Designing an antibody Fv against an Anaerobacillus DUF2642 protein

The site on this DUF2642 domain-containing protein from Anaerobacillus poses a problem of mixed chemistry. Its strands display leucine, valine and tyrosine side chains close to a polar loop of serines and threonine, with charged residues nearby. A binder must cover nonpolar surface while finding partners for any polar groups it takes away from water.

Target sequence: MNPLKKLKENSTSVSLELKIPYRGLTSVYGTILDIDEEKHSLLFYTVDFHVVEHFNLKDIDHITAGNQILSFIFVKD

Starting Fv: VH: QVKLVQSGAEVKKPGASVKVSCKASGYTFTDYIYAWVRQAPGQGLEWIGEIDPANGKTNYAQKFQGRATMTADTSTSTVYMELSSLRSEDTAVYYCARAPKPIKKMGVWGQGTTVTVSS VL: DIQMTQSPSSLSASVGDRVTITCQASQDIRKFLNWYQQKPGKAPKLLIYYTYILQSGVPSRFSGSGSGTDYTFTISSLQPEDIATYYCQQSYDPPLTFGGGTKVEIK

Folding the sequences together gives this model.
Amino acid sequence: MNPLKKLKENSTSVSLELKIPYRGLTSVYGTILDIDEEKHSLLFYTVDFHVVEHFNLKDIDHITAGNQILSFIFVKD
Amino acid sequence: QVKLVQSGAEVKKPGASVKVSCKASGYTFTDYIYAWVRQAPGQGLEWIGEIDPANGKTNYAQKFQGRATMTADTSTSTVYMELSSLRSEDTAVYYCARAPKPIKKMGVWGQGTTVTVSS
Amino acid sequence: DIQMTQSPSSLSASVGDRVTITCQASQDIRKFLNWYQQKPGKAPKLLIYYTYILQSGVPSRFSGSGSGTDYTFTISSLQPEDIATYYCQQSYDPPLTFGGGTKVEIK
């Protein structure tokens, strides 16, 4: 959760690399608005669709921020 | 440490121009958009415009179109706002602030620059 | 341009009171609305973005709600350090206009 909190706090532009497509995309670009640690979900602003959406952490394979890949700690029960 | 530091106070006569600087430090300068907001004495906040330093793109409120010019210098991590044809009603504190590009939340602000226009 | 009408322009309340401030946009802003606190002689401080999301370090007594054109900012229990002027700002479409502000004082 600490890496996710830094992405939220800094409003870092990221891509969510999804296990299940969202509106036909497996990679969704935008920013993390909020983190629900209890439900293990993200409130995420999608740039391509100009809408805010909830994504469950279990449905995210990894997160790309620039050329960095942030994956192995974010997906836990 | 993330911060925005603005240039010092200015006293100008009507008809002159003023150029205020805002130096960013502690982060990647070109990852953010920079907005300018002013506040006349006893008045509310007024959005002037914004600049994206990665590409130089600007947006100005219509009231300032033609009088305000925003520029960025990536080599010094500094944004500038120049206001021309000054009038007494331009007397205000001028703030710069940064916002993330996808979400325009102004979370980091400069200390403000007082500009006084008097005849 | 999107106009932001904020009310009231000022209010007085006692410590511990619930304080409510409203903002109305001239068109649907899709919840892209921020709230700022400003104390005399200081730069504004972001409290809330996207209607209800607290900026890091902001106390939980501050909250926001709304949709469409109508938005509300609430202080659940007013504290002495909350004496300030509060501004809404739409962040949907430039120019990113502010409301007129609400000056909050302690009785």

All structures and binding outcomes here are computed, and none has been measured. H: marks the binder's heavy chain and L: its light chain, while residues without a prefix belong to the target. Numbering runs sequentially along each chain and follows no antibody scheme. Each mutant is made from, and compared with, the best design so far, called the template.

In the starting model, CDR-H3 lies against Ser11, Ser13, Thr31, Leu33, Tyr45 and Val47. The light chain meets Leu33, Asp34, Leu43, Tyr45 and Val52.

1. How does the H:Tyr32→Arg/L:Ile53→Asn mutant compare with the template in affinity? Result: It is predicted to fall short. In the template, L:Ile53 of CDR-L2 rests against Leu33 and Asp34, while H:Tyr32 of CDR-H1 only grazes Asn10. The mutant cannot be placed reliably on the target. A polar amide may cover Leu33 poorly, but either mutation could be responsible.

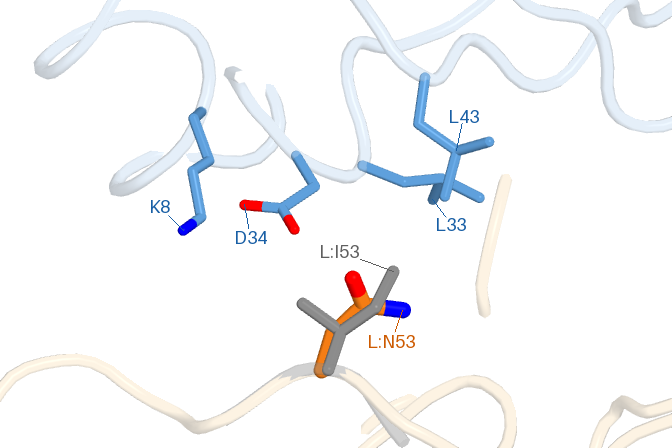
L:Ile53→Asn is laid onto the template's pose, with the old side chain gray, the new one orange, and target residues Lys8, Leu33, Asp34 and Leu43 blue. The close-ups each come from a single predicted structure, whose polar contacts are dashed; some don't hold up in repeat predictions, and the text doesn't count them.

2. What does H:Pro102→Gly/H:Lys105→Leu do to binding? Result: It greatly enhances predicted binding, and this mutant becomes the template. In CDR-H3, H:Pro102 packs against Ser13, Thr31, Tyr45 and Val47, whereas glycine merely brushes Tyr45 and Val47. Leucine trades the lysine's hydrogen bond to Ser11 for a faint touch. The gains appear nearby: H:Arg98 hydrogen-bonds to the Asn10 backbone, the H:Lys101 backbone bonds to Ser13, and H:Pro100 reaches Thr31. Glycine's flexibility may let the loop settle better, although neither mutation is tested alone.

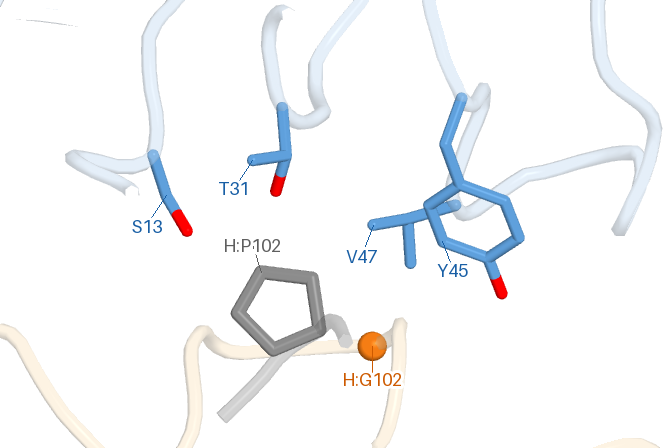
H:Pro102→Gly is shown with Ser13, Thr31, Tyr45 and Val47.

3. Does the L:Tyr52→Trp/L:Ile53→Asp mutant retain less affinity than the template? Result: Yes, it is predicted to retain far less. Within CDR-L2, L:Tyr52 hardly reaches Leu43, while L:Ile53 covers Leu33 and Asp34. The mutant has no dependable pose. Aspartate would put a negative charge beside both a leucine and another carboxylate, which is a plausible penalty, and the bulky tryptophan may add to it.

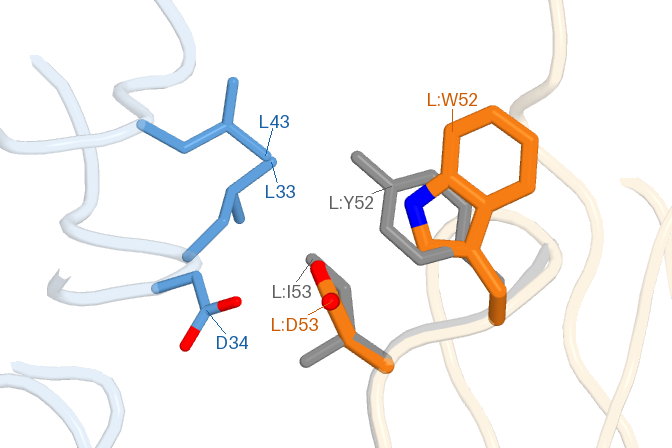
L:Tyr52→Trp/L:Ile53→Asp is laid onto the template's pose beside Leu33, Asp34 and Leu43.

4. Could L:Tyr49→Asn/L:Tyr50→Arg cost the binder some of its grip? Result: Yes, the modelled grip loosens sharply. The framework residue L:Tyr49 lies against Leu33 and hydrogen-bonds to its backbone, and L:Tyr50 of CDR-L2 covers Leu33, Leu43 and Val52. No convincing complex emerges for the mutant. A short amide and a charged side chain probably cannot replace aromatic rings on this nonpolar patch.

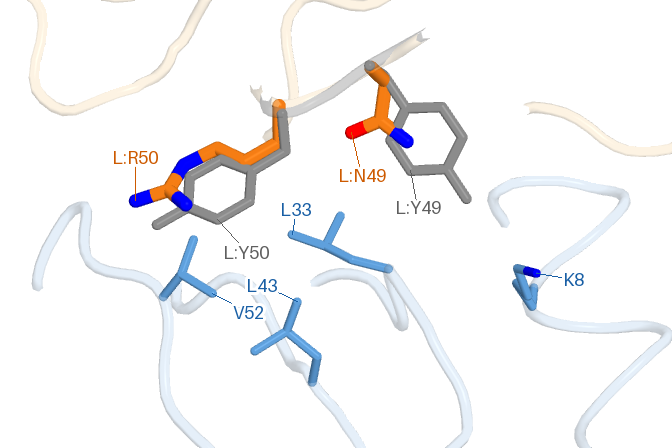
L:Tyr49→Asn/L:Tyr50→Arg is laid onto the template's pose beside Lys8, Leu33, Leu43 and Val52.

5. How is binding affected by H:Pro100→Asn/L:Tyr92→Asp? Result: Negatively, in the prediction. Asparagine keeps the proline's contact with Ser11 and replaces its packing against Thr31 with a hydrogen bond. In CDR-L3, aspartate keeps the backbone bond to His50 and exchanges ring packing for a further hydrogen bond, while L:Arg30 also bonds to His50. However, H:Arg98 loses Asn10 and H:Ile103 loses Thr31. The new polar contacts may not repay a disturbance of CDR-H3.

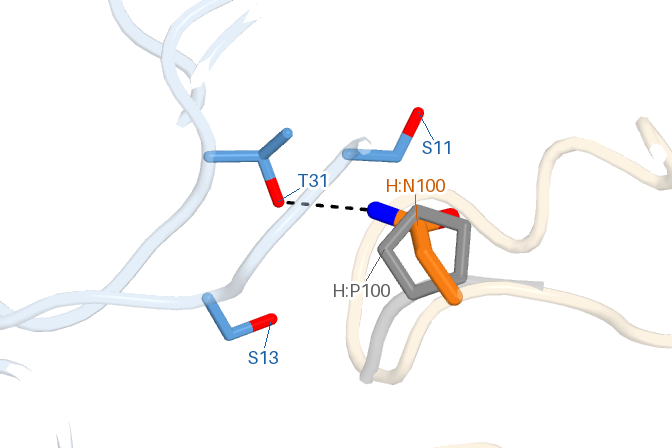
H:Pro100→Asn is shown with Ser11, Ser13 and Thr31.

6. How does H:Lys101→Phe/L:Ile53→Arg measure up against the template? Result: Its computed affinity falls far short. The template uses the H:Lys101 backbone to bond to Ser13 and L:Ile53 to cover Leu33 and Asp34, but the mutant's placement is uncertain. Arginine could in principle pair with Asp34, yet it may suit Leu33 poorly. The phenylalanine could also unsettle CDR-H3.

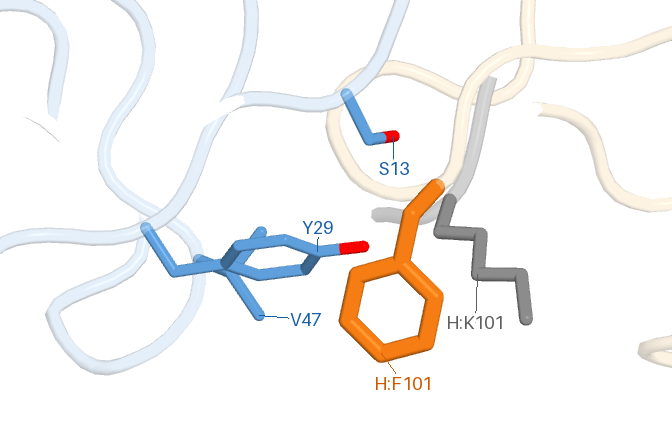
H:Lys101→Phe is shown with Ser13, Tyr29 and Val47.

7. What effect does H:Lys104→Ile/L:Tyr52→Gly have on binding? Result: It enhances predicted binding, and both mutations join the template. H:Lys104 has no lasting contact, whereas isoleucine settles against Leu33 and Tyr45. Its neighbour H:Ile103 gives up those residues and Thr31. Glycine at L:52 loses only a marginal touch on Leu43. A branched hydrocarbon at H:104 plausibly suits this surface better than a charge does, though the glycine may also contribute.

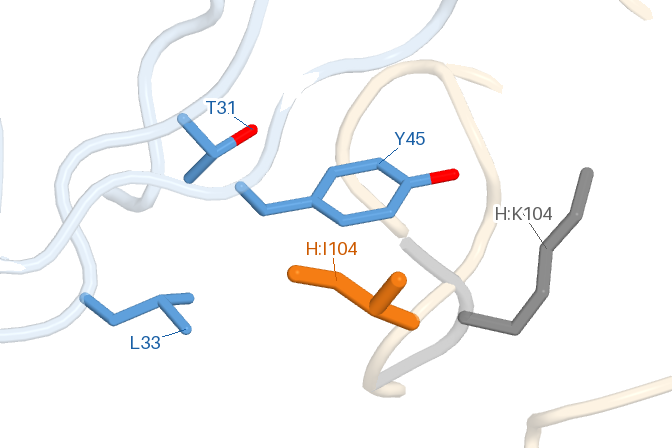
H:Lys104→Ile is shown with Thr31, Leu33 and Tyr45.

8. Does L:Tyr50→Asp/L:Ser91→Met leave the binder with less affinity? Result: Yes, far less is expected. L:Tyr50 spans Leu33, Leu43 and Val52, while L:Ser91 of CDR-L3 only skims His50. The mutant finds no reliable pose. A small carboxylate seems ill suited to the nonpolar patch, and methionine may add crowding.

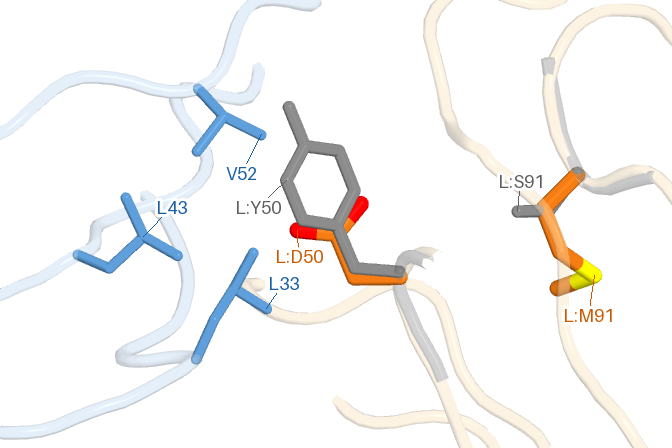
L:Tyr50→Asp/L:Ser91→Met is laid onto the template's pose beside Leu33, Leu43 and Val52.

9. Could L:Tyr50→Glu alone weaken the binder's grip? Result: Yes, the predicted grip loosens greatly. Without the ring over Leu33, Leu43 and Val52, the complex cannot be modelled with confidence. This single mutation ties the loss to L:50. The likely reason is that glutamate must shed water to sit there and finds no charged partner in return.

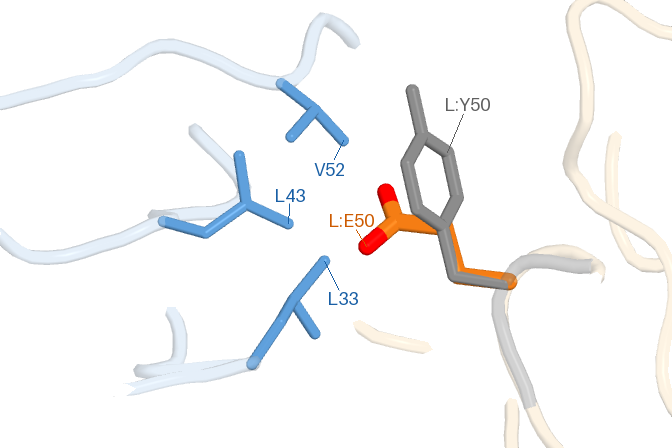
L:Tyr50→Glu is laid onto the template's pose beside Leu33, Leu43 and Val52.

10. How does binding respond to H:Lys101→Ser/H:Ile104→Arg? Result: Very negatively, as computed. In this template H:Lys101 lies along Ser13 and Tyr29 as well as making its backbone bond, and H:Ile104 covers Leu33 and Tyr45. The mutant's pose is unresolved. Serine may be too short to reach Tyr29, and arginine returns a charge to a nonpolar contact, but their effects cannot be separated.

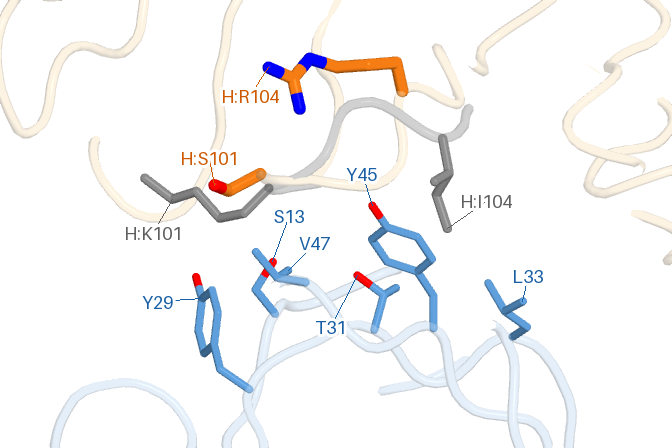
H:Lys101→Ser/H:Ile104→Arg is shown with Ser13, Tyr29, Thr31, Leu33, Tyr45 and Val47.

11. How does the L:Arg30→Phe/L:Tyr50→Phe mutant compare with the template? Result: It falls far short in predicted affinity. L:Arg30 of CDR-L1 has no persistent contact in this template, and phenylalanine at L:50 retains the ring that covers Leu33, Leu43 and Val52. Even so, no trustworthy pose appears. The contacts do not explain this; the tyrosine hydroxyl, the arginine or both may matter.

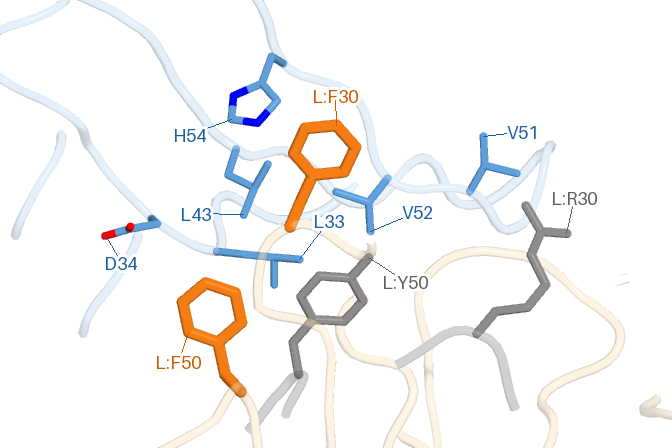
L:Arg30→Phe/L:Tyr50→Phe is shown with Leu33, Asp34, Leu43, Val51, Val52 and His54.

12. What does L:Tyr92→Asp do to binding by itself? Result: It enhances modelled binding and is carried into the template. The backbone bond to His50 survives the loss of ring packing. L:Arg30 now bonds to the His50 backbone, and L:Ser56 meets Glu9. Aspartate may help to orient the arginine. Its benefit here suggests that H:Pro100→Asn is the liability in mutant 5, although the templates differ.

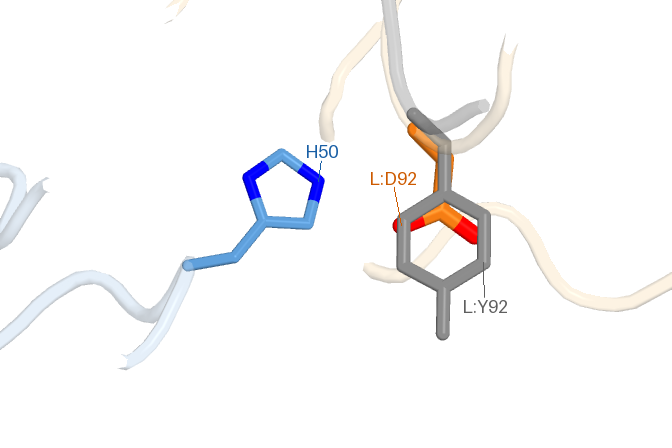
L:Tyr92→Asp is shown with His50.

13. Does the H:Pro100→Ala/H:Leu105→Met mutant hold less affinity than the template? Result: Yes, it is predicted to hold less. Proline fits against Ser11 and Thr31, which alanine scarcely reaches. Methionine grazes Ser11 as leucine does and adds only a faint touch on Leu33. The H:Lys101 backbone bond to Ser13 disappears, so proline's rigid ring may help to position the neighbouring backbone.

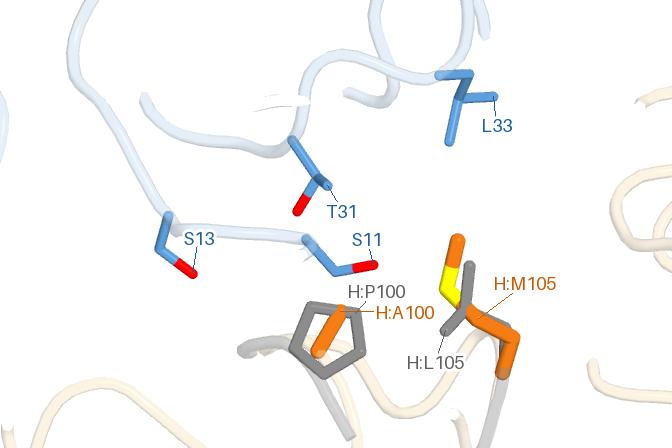
H:Pro100→Ala/H:Leu105→Met is shown with Ser11, Ser13, Thr31 and Leu33.

14. Could H:Pro100→Asn/H:Leu105→Lys cost the binder some grip? Result: Yes, the computed grip loosens greatly. Asparagine touches and hydrogen-bonds to Thr31 but lacks the proline's contact with Ser11. Lysine bonds to Ser11, which leucine only brushes, and L:Asp92 gains a bond to His50. Meanwhile H:Tyr32 loses its bond to Thr12, and H:Lys101 loses its hold on Ser13. The seating of the heavy chain seems to matter more than the added hydrogen bonds.

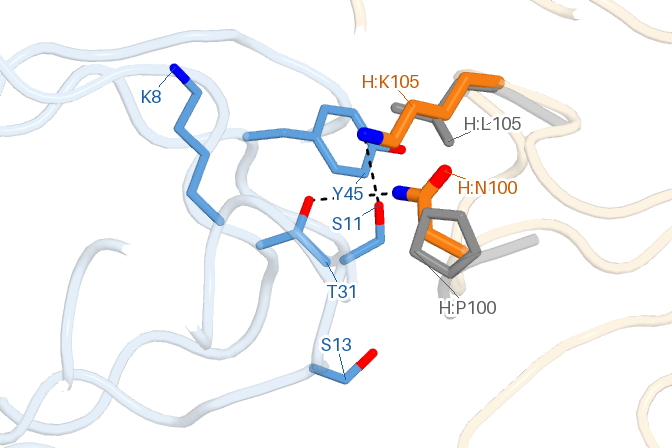
H:Pro100→Asn/H:Leu105→Lys is shown with Lys8, Ser11, Ser13, Thr31 and Tyr45.

15. How is binding affected by L:Ser56→Ala? Result: Hardly at all in the prediction, and the template keeps its serine. Either side chain at this CDR-L2 position rests against Glu9, so the hydroxyl appears dispensable.

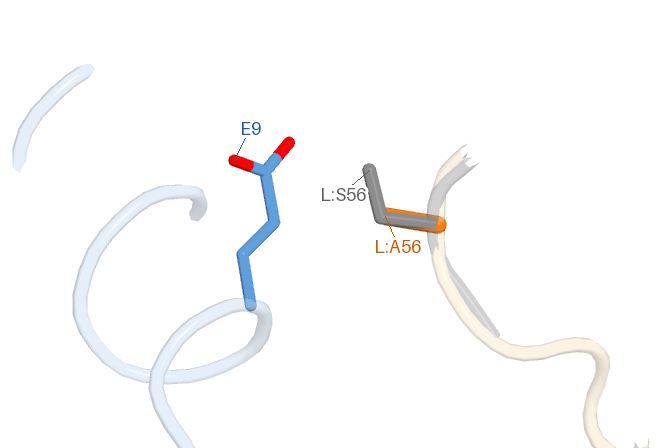
L:Ser56→Ala is shown with Glu9.

16. Where does H:Pro100→Ile/H:Ile104→Tyr stand relative to the template? Result: Its expected affinity is far lower. Isoleucine at H:100 still meets Ser11 and Thr31, yet H:Tyr32 again loses Thr12 and H:Lys101 loses Ser13. H:Ile104, by now resting on Tyr45 alone, gives way to a tyrosine with no stable contact, and H:Ile103 takes over Tyr45. Nonpolar bulk may be no substitute for proline's shape, and tyrosine may fit poorly at H:104.

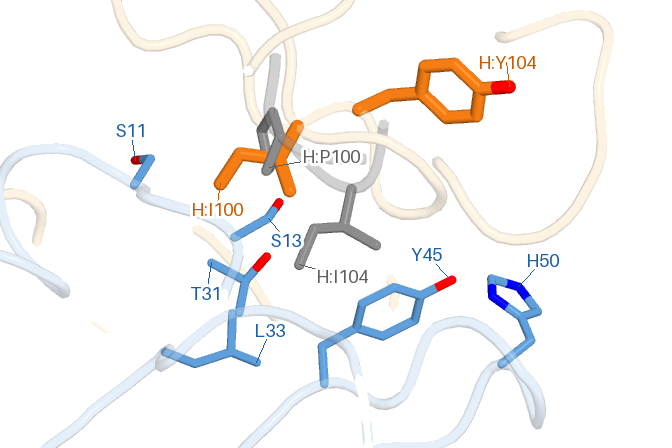
H:Pro100→Ile/H:Ile104→Tyr is shown with Ser11, Ser13, Thr31, Leu33, Tyr45 and His50.

17. What does L:Phe32→Trp/L:Tyr50→Ile do to binding? Result: It severely impairs predicted binding. In CDR-L1, tryptophan keeps the phenylalanine's contacts with Tyr45, His50 and Val52 and adds Val51, but L:Arg30 loses its bond to the His50 backbone. Isoleucine at L:50 keeps Leu33 and loses Leu43 and Val52. It probably lacks the tyrosine's reach, though the larger ring at L:32 may share the blame.

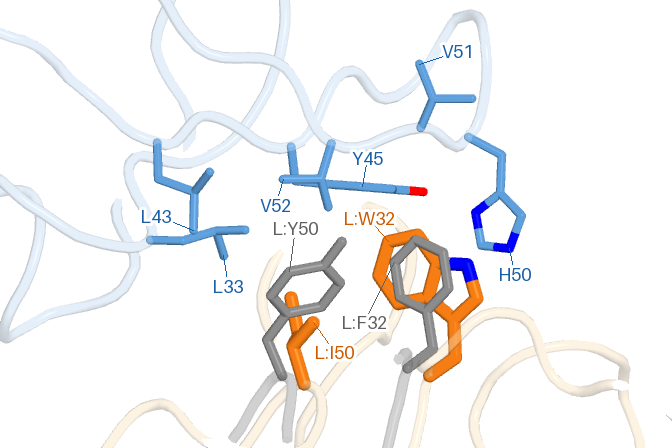
L:Phe32→Trp/L:Tyr50→Ile is shown with Leu33, Leu43, Tyr45, His50, Val51 and Val52.

The best design overall is mutant 12, which carries H:Pro102→Gly/H:Lys104→Ile/H:Lys105→Leu/L:Tyr52→Gly/L:Tyr92→Asp. It is predicted to bind far better than the starting Fv, and its interface is modelled with confidence.

Final Fv: VH: QVKLVQSGAEVKKPGASVKVSCKASGYTFTDYIYAWVRQAPGQGLEWIGEIDPANGKTNYAQKFQGRATMTADTSTSTVYMELSSLRSEDTAVYYCARAPKGIILMGVWGQGTTVTVSS VL: DIQMTQSPSSLSASVGDRVTITCQASQDIRKFLNWYQQKPGKAPKLLIYYTGILQSGVPSRFSGSGSGTDYTFTISSLQPEDIATYYCQQSDDPPLTFGGGTKVEIK

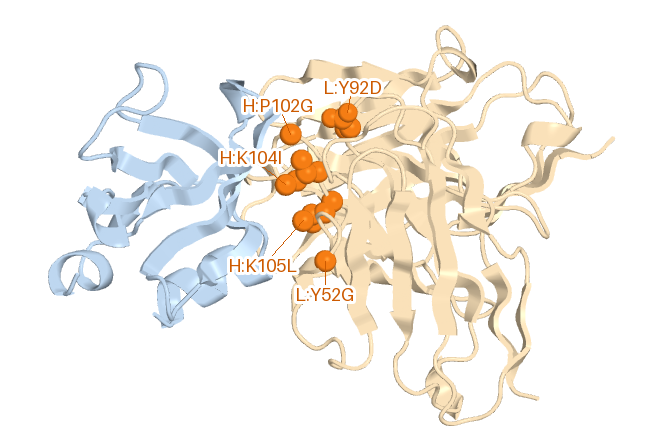
The whole final complex is shown with the target pale blue, the binder pale orange, and side chains that differ from the start as orange spheres.

On the target's nonpolar strands, the predictions favor tyrosine at L:50 over Leu33, Leu43 and Val52, flanked by L:Tyr49 and the nonpolar L:Ile53. They also favor L:Phe32 and a branched hydrocarbon at H:104 against Tyr45. At His50 they prefer aspartate to tyrosine at L:92, with L:Arg30 supplying hydrogen bonds.

Along the polar loop, they favor a rigid H:Pro100 and a long H:Lys101, together with glycine at H:102 and leucine at H:105. This arrangement accompanies hydrogen bonds from H:Tyr32, H:Arg98 and the H:Lys101 backbone to the stretch from Asn10 to Ser13. At L:56, serine and alanine serve about equally.

The predictions argue against charged or smaller side chains at L:50, polar or charged ones at L:53, a charge or a large ring at H:104, and giving up H:Pro100 for an extra hydrogen bond. Most of these preferences rest on paired mutations, so the firmest are those tested alone: avoid glutamate at L:50 and favor aspartate at L:92.